The target was a bacterial glutaredoxin.

Target sequence: MNHIEIYSTNQCPWCNRAKSLLQAKGLDYEEIDVSSDQARLVEMVERSGRRTVPQIFIDDIAIGGFNELSKLDLSEIKAKKSANDTHY

Starting antibody Fv, numbered sequentially along each chain: VH: EVQLVQSGAEVKKPGSSVKVSCKASGYDLTGSTLHWVRQAPGQSLEWIGYILTRFGTTDYNQKFKNRATLTVDNPTNTAYMELSSLRSEDTAFYYCVNRLGVDEYWGQGTLVTVSS VL: DIQLTQSPSTLSASVGDRVTITCRASESVGDIAGLNITWFQQKPGKAPKLLMYALFILQSGVPSRFSGSGSGTEFTLTISSLQPDDFATYYCQQDFDDTSSFGQGTKVEVK

Predicted structure:
């Protein structure tokens, strides 16, 4: 099962476009809000080498931002809601 | 040690093209973001574009979209910037810049001079 | 594209002075509250040196007398007590929508 992570902020139009694209494909993702969390912002830069949001990871592979995500064929990706959303 | 070594200075005529190389040593270029930046003598820095080396995906400053081409050759650990339809205004130092995590490495710069 | 304008273009100062350089964006860079603002130092004949990224995070080896702040369209680089090594040209940079631009530079020179 593929794991999708997105680093984002509260007021980020490109982050919203990236999330909408994933949602339209029926793909769940973990959102990491860096708006007021310097440790997670540094984590994003360290993992991606990039200093802007969004930054998307699929199975720990840095995809890039919306520009790169929009060019990928996501039809082979099988991401679900997180385990804590699966009842019980 | 981590280094980016660029090709030597070039003198070009207007209308021609130039291809500047940027060879990485001390690490594998794959999986990084490589930027290209230029600086005309006595002027500010100007961003040309980037390449994500793993996928070969690129994006460009709008000013250069129709003239610049960024590529990478992973087997030789070398990136390239090609600029076509050269004008005298393209005379500048051209730098490759690798952003590897929080670290940033700059090539030594390549002077491209465009004159008739 | 977002235009960055620095002020002043040239700044004359003495060792020990507090120096402030302003970078103004033509429109808000606010989706991370200016956290995509980067500052570089450049000395003649050398490639630029990264000072700080994400508005205020210092690069390793950069002295703590350098600090960054700002929000919206206006950002500042401050040198709390200017040292001889700090006479240089300073550039701000922004990344937005996976593109990038630089300010025109501020030269800090001996008074």
């Amino acid at each position: 099962m593929n794991h999708i992570e997105i680093y984002s902020t509260n007021q980020c139009p490109w982050c919203n476009r990236a999330k909408s694209l994933l949602q339209a494909k029926g793909l769940d993702y973990e959102e990491i809000d860096v708006s007021s969390d310097q440790a997670r912002l540094v984590e994003m830069v360290e993992r991606s080498g990039r200093r802007t949001v969004p930054q998307i990871f699929i199975d720990d592979i840095a995809i890039g931002g919306f520009n790169e995500l929009s060019k990928l064929d996501l039809s082979e990706i099988k991401a679900k809601k997180s385990a804590n959303d699966t009842h019980y | 040690e981590v280094q980016l070594v660029q090709s030597g200075a070039e003198v070009k005529k207007p209308g021609s093209s130039v291809k500047v190389s940027c060879k990485a040593s001390g690490y594998d270029l794959t999986g990084s973001t490589l930027h290209w930046v230029r600086q005309a003598p006595g002027q500010s820095l100007e961003w040309i574009g980037y390449i994500l080396t793993r996928f070969g995906t690129t994006d460009y400053n709008q000013k250069f979209k129709n003239r610049a081409t960024l590529t990478v050759d992973n087997p030789t650990n070398t990136a390239y910037m090609e600029l076509s339809s050269l004008r005298s205004e393209d005379t500048a130092f051209y730098y490759c810049v690798n952003r590897l995590g929080v670290d940033e490495y700059w090539g030594q710069g390549t002077l491209v001079t465009v004159s008739s | 594209d977002i235009q960055l304008t620095q002020s002043p273009s040239t700044l004359s100062a003495s060792v020990g002075d507090r120096v402030t350089i302003t970078c103004r964006a033509s429109e808000s860079v606010g989706d991370i509250a200016g956290l995509n603002i980067t500052w570089f130092q450049q000395k003649p004949g050398k490639a630029p040196k990264l000072l700080m990224y994400a508005l205020f995070i210092l690069q390793s080896g950069v002295p703590s007398r350098f600090s960054g702040s700002g929000s919206g369209t206006e950002f500042t680089l401050t040198i709390s007590s200017l040292q001889p090594d700090d006479f240089a040209t300073y550039y701000c940079q922004q990344d937005f929508d996976d593109t990038s631009s630089f300010g025109q530079g501020t030269k800090v020179e001996v008074k």

All structures, and all gains, losses and ties in binding, were computed rather than measured.

## Variant 1: VH 102

VH V102->L enlarged a CDR-H3 residue that rested against target V45 and E46. The variant was predicted to engage the target about as strongly as the starting design, which remained the incumbent. Leucine traded target V45 for V42, apparently an even exchange.

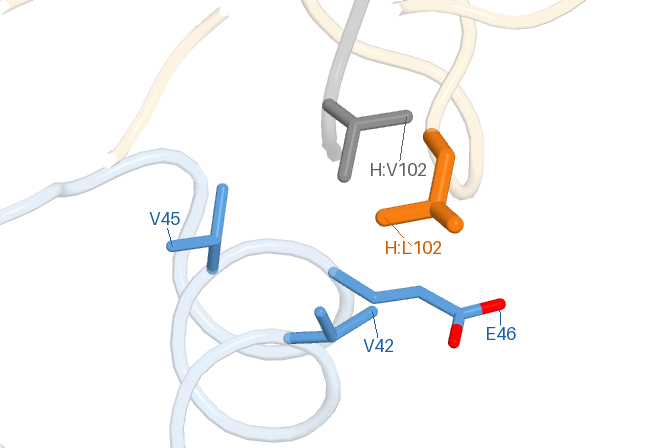
VH V102->L near target V42, V45 and E46, with the old side chain gray, the new one orange and target residues blue. Dashes in these pictures mark polar contacts in a single prediction; the text follows the consensus of the predictions, so the two can differ.

## Variant 2: VL 31, 93 and 96

VL D31->Y/Q93->V/F96->N replaced an aspartate lying against target Q11 and two residues that grazed target R51 and T52, respectively. The mutations seemed to leave predicted affinity lower. No reliable binding pose emerged, so the cause remained unclear.

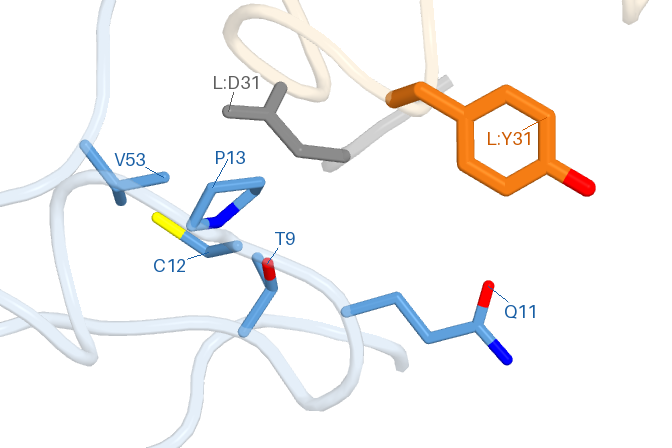
VL D31->Y, superimposed on the incumbent's pose, near target T9, Q11 and P13.

## Variant 3: VH 50, VL 30 and 97

In VH Y50->W with VL G30->Y/D97->F, the original tyrosine had hydrogen-bonded to target R50 and E68, the glycine had brushed target Q11, and the aspartate had hydrogen-bonded to target W14. Adopting these mutations was predicted to cost binding. The pose was uncertain, though lost hydrogen bonds or added bulk may have contributed.

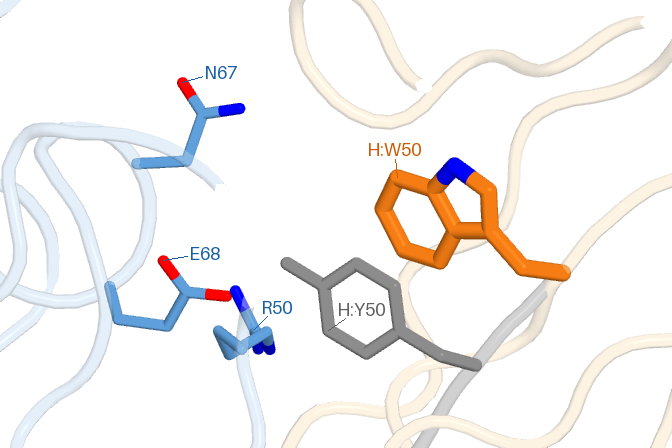
VH Y50->W near target R50, N67 and E68.

## Variant 4: VH 99 and 102

VH R99->Q/V102->L removed a positive charge beside target R51 and again enlarged the valine touching target V45 and E46. Modelled binding was about as strong as the incumbent's. Glutamine hydrogen-bonded to target R51 and touched G49, while leucine added target V42. The charge repulsion was perhaps only a minor liability.

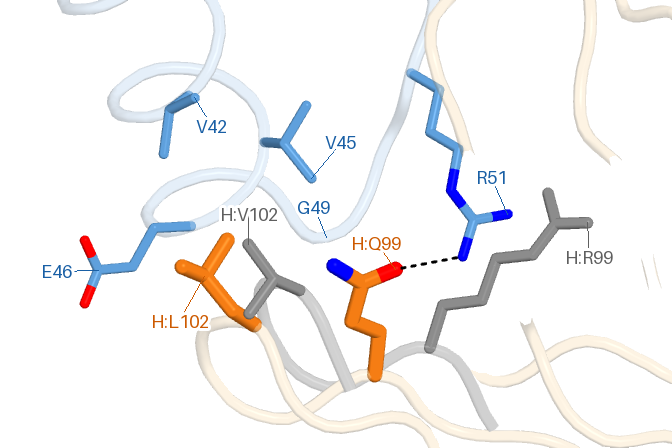
VH R99->Q/V102->L near target V42, V45, E46, G49 and R51.

## Variant 5: VL 95

VL D95->E lengthened a CDR-L3 residue that lay against target T52. Predicted affinity came out far higher, and the variant became the incumbent. Glutamate formed a salt bridge with target R51, and VH Y50 gained a hydrogen bond to target N67. The extra methylene probably brought the carboxylate within reach of the arginine.

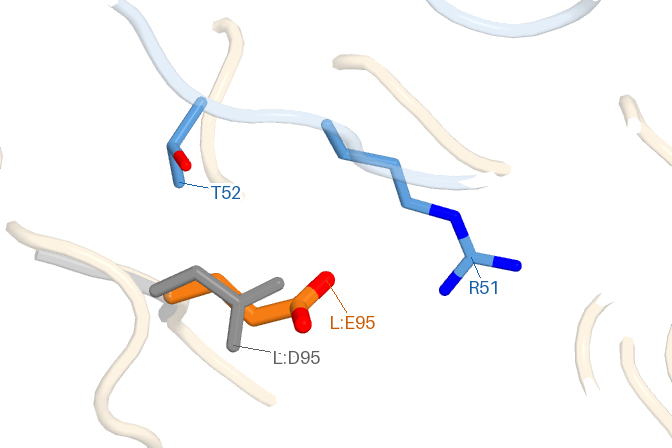
VL D95->E near target R51 and T52.

## Variant 6: VH 50 and 57, VL 57

VH Y50->W/T57->Y with VL I57->Q replaced a tyrosine hydrogen-bonded to target N67 and E68, a threonine against target E68, and an isoleucine against target Q38. The computed result was a large loss of binding. The complex could not be modelled reliably. Both variants carrying VH W50 had lost ground, making it suspect, although neither isolated it.

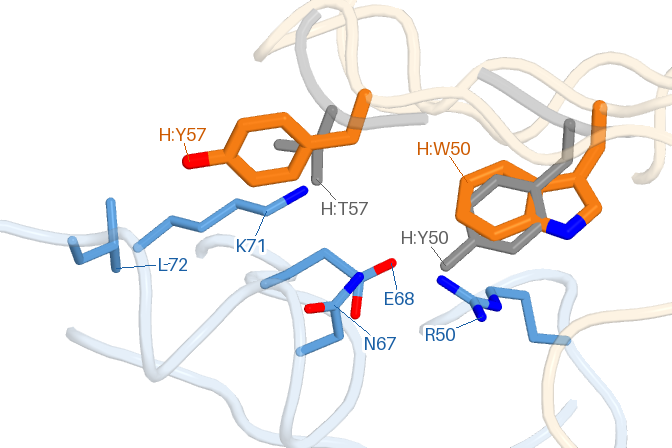
VH Y50->W/T57->Y near target R50, N67, E68, K71 and L72.

## Variant 7: VL 53

VL Y53->L shrank a framework residue touching target V45 and R51. The variant was expected to hold the target about as firmly as the incumbent, and was not retained. Leucine kept only target R51, and VL I57 lost target Q38. New contacts, from VL D31 to target T9 and VL F56 to target L41, may have compensated.

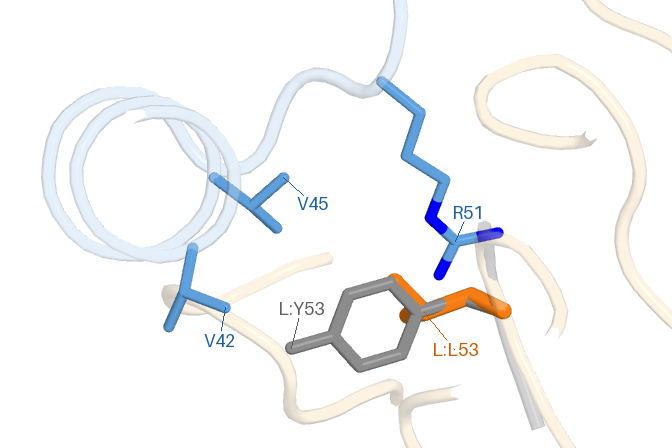
VL Y53->L near target V42, V45 and R51.

## Variant 8: VH 57, VL 57 and 98

VH T57->I with VL I57->Y/D98->S changed the residues touching target E68 and Q38, respectively, plus an aspartate by then lacking a stable partner. These mutations left predicted affinity higher and were carried forward. Isoleucine additionally reached target K71 and L72, while tyrosine hydrogen-bonded to target Q38 and touched V42. Serine found no lasting contact. Broader packing plausibly helped, but no single mutation could be credited.

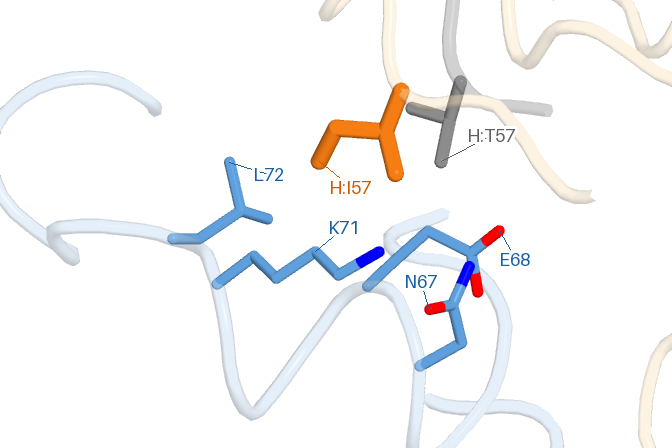
VH T57->I near target E68, K71 and L72.

## Variant 9: VH 54

VH R54->S shortened a CDR-H2 residue that only skimmed target I61 and K80. Taking on this mutation was predicted to weaken binding. Serine made no persistent contact, but losing such marginal interactions did not readily explain the decline.

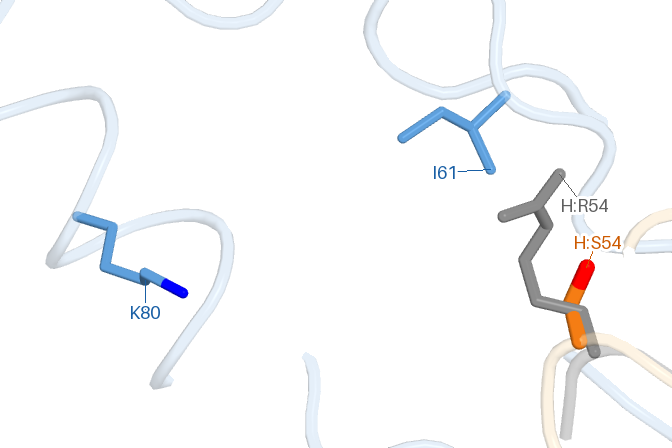
VH R54->S near target I61 and K80.

## Variant 10: VL 97

VL D97->L replaced the aspartate that touched and hydrogen-bonded to target W14. In the prediction, the variant bound about as strongly as the incumbent, which stood. Leucine still lay against the indole, so nonpolar contact may have offset the missing hydrogen bond.

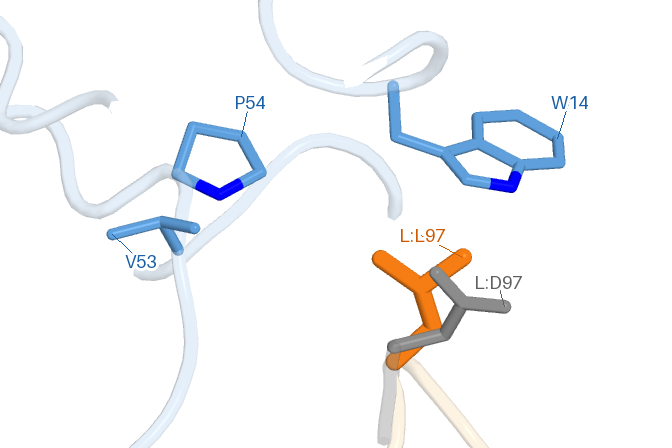
VL D97->L near target W14, V53 and P54.

## Variant 11: VH 58 and 102

VH T58->Y/V102->K altered a threonine grazing target N67 and K71 and the valine against target V45 and E46. Computed affinity ended up far lower. Yet lysine formed a salt bridge with target E46, and the tyrosine's backbone hydrogen-bonded to target K71. Lost packing may have outweighed these gains: VH residues 50, 52, 55 and 102 no longer rested on target R50, E68, I77 and V45, respectively.

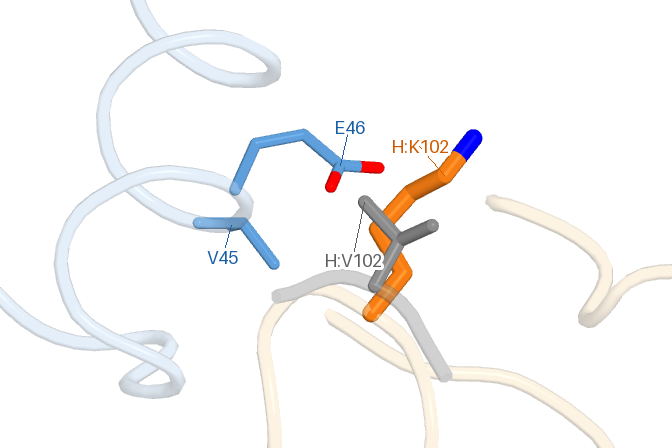
VH V102->K near target V45 and E46.

## Variant 12: VH 55

VH F55->L removed a ring nestled among target I63, L72, I77 and K80. The expected result was a loss of binding. Leucine retained only target L72, suggesting that this largely hydrophobic patch needed the ring's breadth.

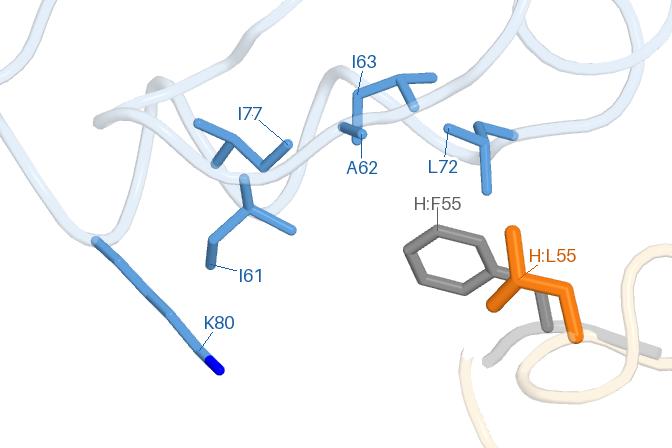
VH F55->L near target I63, L72, I77 and K80.

## Variant 13: VH 57, VL 31

VH I57->T with VL D31->Y reverted the isoleucine touching target E68, K71 and L72, and replaced an aspartate hydrogen-bonded to target T9 and the N10 backbone. The variant was predicted to engage the target less strongly than the incumbent. Threonine kept only target E68, and tyrosine had no stable partner. Either loss could have been responsible.

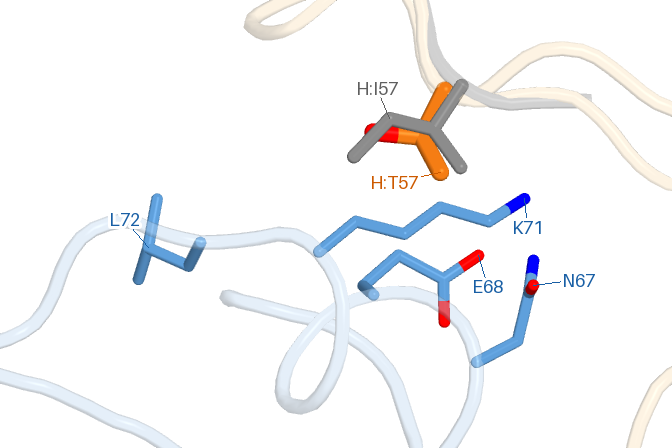
VH I57->T near target E68, K71 and L72.

## Variant 14: VL 97

VL D97->E extended the aspartate hydrogen-bonded to target W14. The mutation appeared to raise modelled affinity and joined the incumbent. Glutamate stayed against target W14, hydrogen-bonded to the backbone of target F66 and N67, and bonded through its own backbone to target T52. It probably combined reach that aspartate lacked with hydrogen-bond acceptors that leucine lacked.

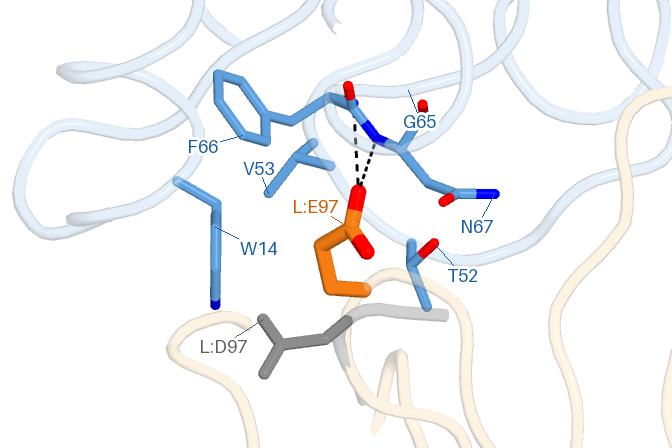
VL D97->E near target W14, T52, F66 and N67.

## Variant 15: VH 52, VL 38

VH L52->Y with VL T38->D replaced a leucine against target E68 and a threonine just brushing target R51. Adopting the pair improved predicted binding, and both were kept. Tyrosine covered target A62, I63 and E68 and hydrogen-bonded to the A62 backbone, while aspartate formed a salt bridge with target R51. Wider packing, charge pairing or both could have supplied the gain.

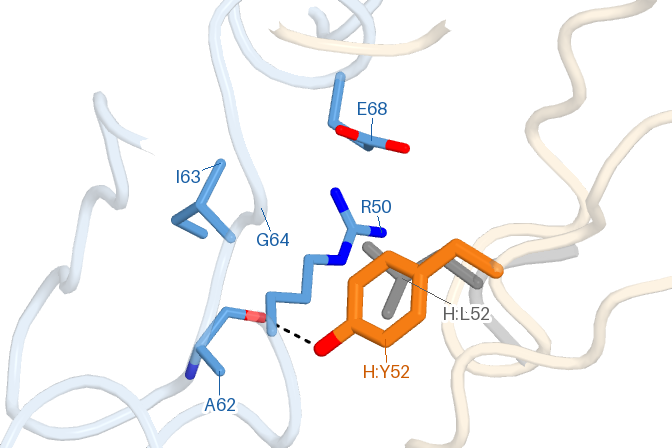
VH L52->Y near target A62, I63 and E68.

## Variant 16: VH 50 and 104, VL 57

VH Y50->R/E104->I with VL Y57->E replaced, in order, a hydrogen-bond partner of target N67 and E68, a salt-bridge partner of target R51, and a ring against target Q38, L41 and V42. Predicted binding was far weaker than the incumbent's. No dependable pose was found, possibly because three interface regions were disturbed at once.

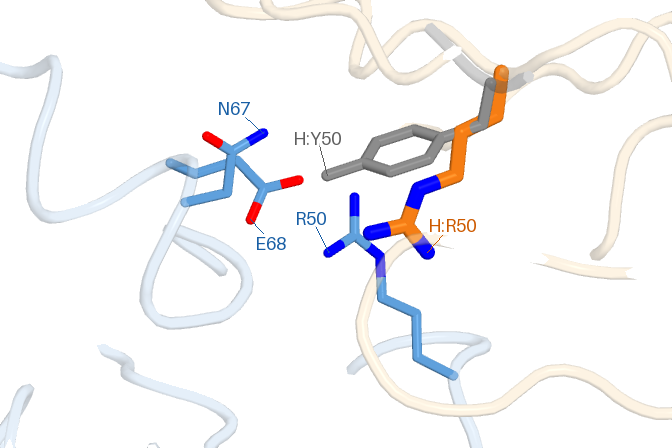
VH Y50->R near target R50, N67 and E68.

## What the predictions favored

The best design was variant 15, carrying VH L52->Y/T57->I and VL T38->D/I57->Y/D95->E/D97->E/D98->S. Its interface was confidently modelled, and its predicted binding far exceeded the starting design's.

Final sequence: VH: EVQLVQSGAEVKKPGSSVKVSCKASGYDLTGSTLHWVRQAPGQSLEWIGYIYTRFGITDYNQKFKNRATLTVDNPTNTAYMELSSLRSEDTAFYYCVNRLGVDEYWGQGTLVTVSS VL: DIQLTQSPSTLSASVGDRVTITCRASESVGDIAGLNIDWFQQKPGKAPKLLMYALFYLQSGVPSRFSGSGSGTEFTLTISSLQPDDFATYYCQQEFESTSSFGQGTKVEVK

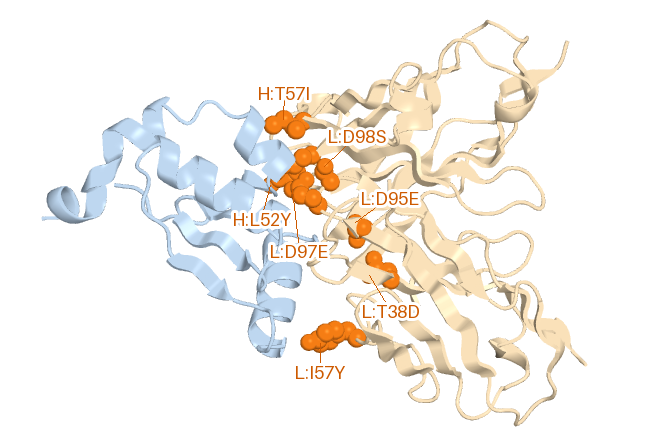
The final complex, with the target pale blue, the binder pale orange and mutated side chains as orange spheres.

The predictions favored acidic side chains around target R51: VH E104, VL D38 and VL E95. The last gave a large gain alone, although in the final model it lay against target T52 without its earlier salt bridge. Glutamate also suited VL 97, where it reached the backbone of target F66 and N67.

Elsewhere they favored broad packing, with aromatic rings at VH 52 and 55 over target I63, isoleucine at VH 57 against target L72, and tyrosine at VL 57 on the target helix bearing Q38 and V42. Of these, only VH 55 was tested alone.

The predictions argued against shrinking VH R54 or F55. Combinations that replaced VH Y50, put tyrosine at VL 31 or put lysine at VH 102 also fared poorly, the last despite a new salt bridge.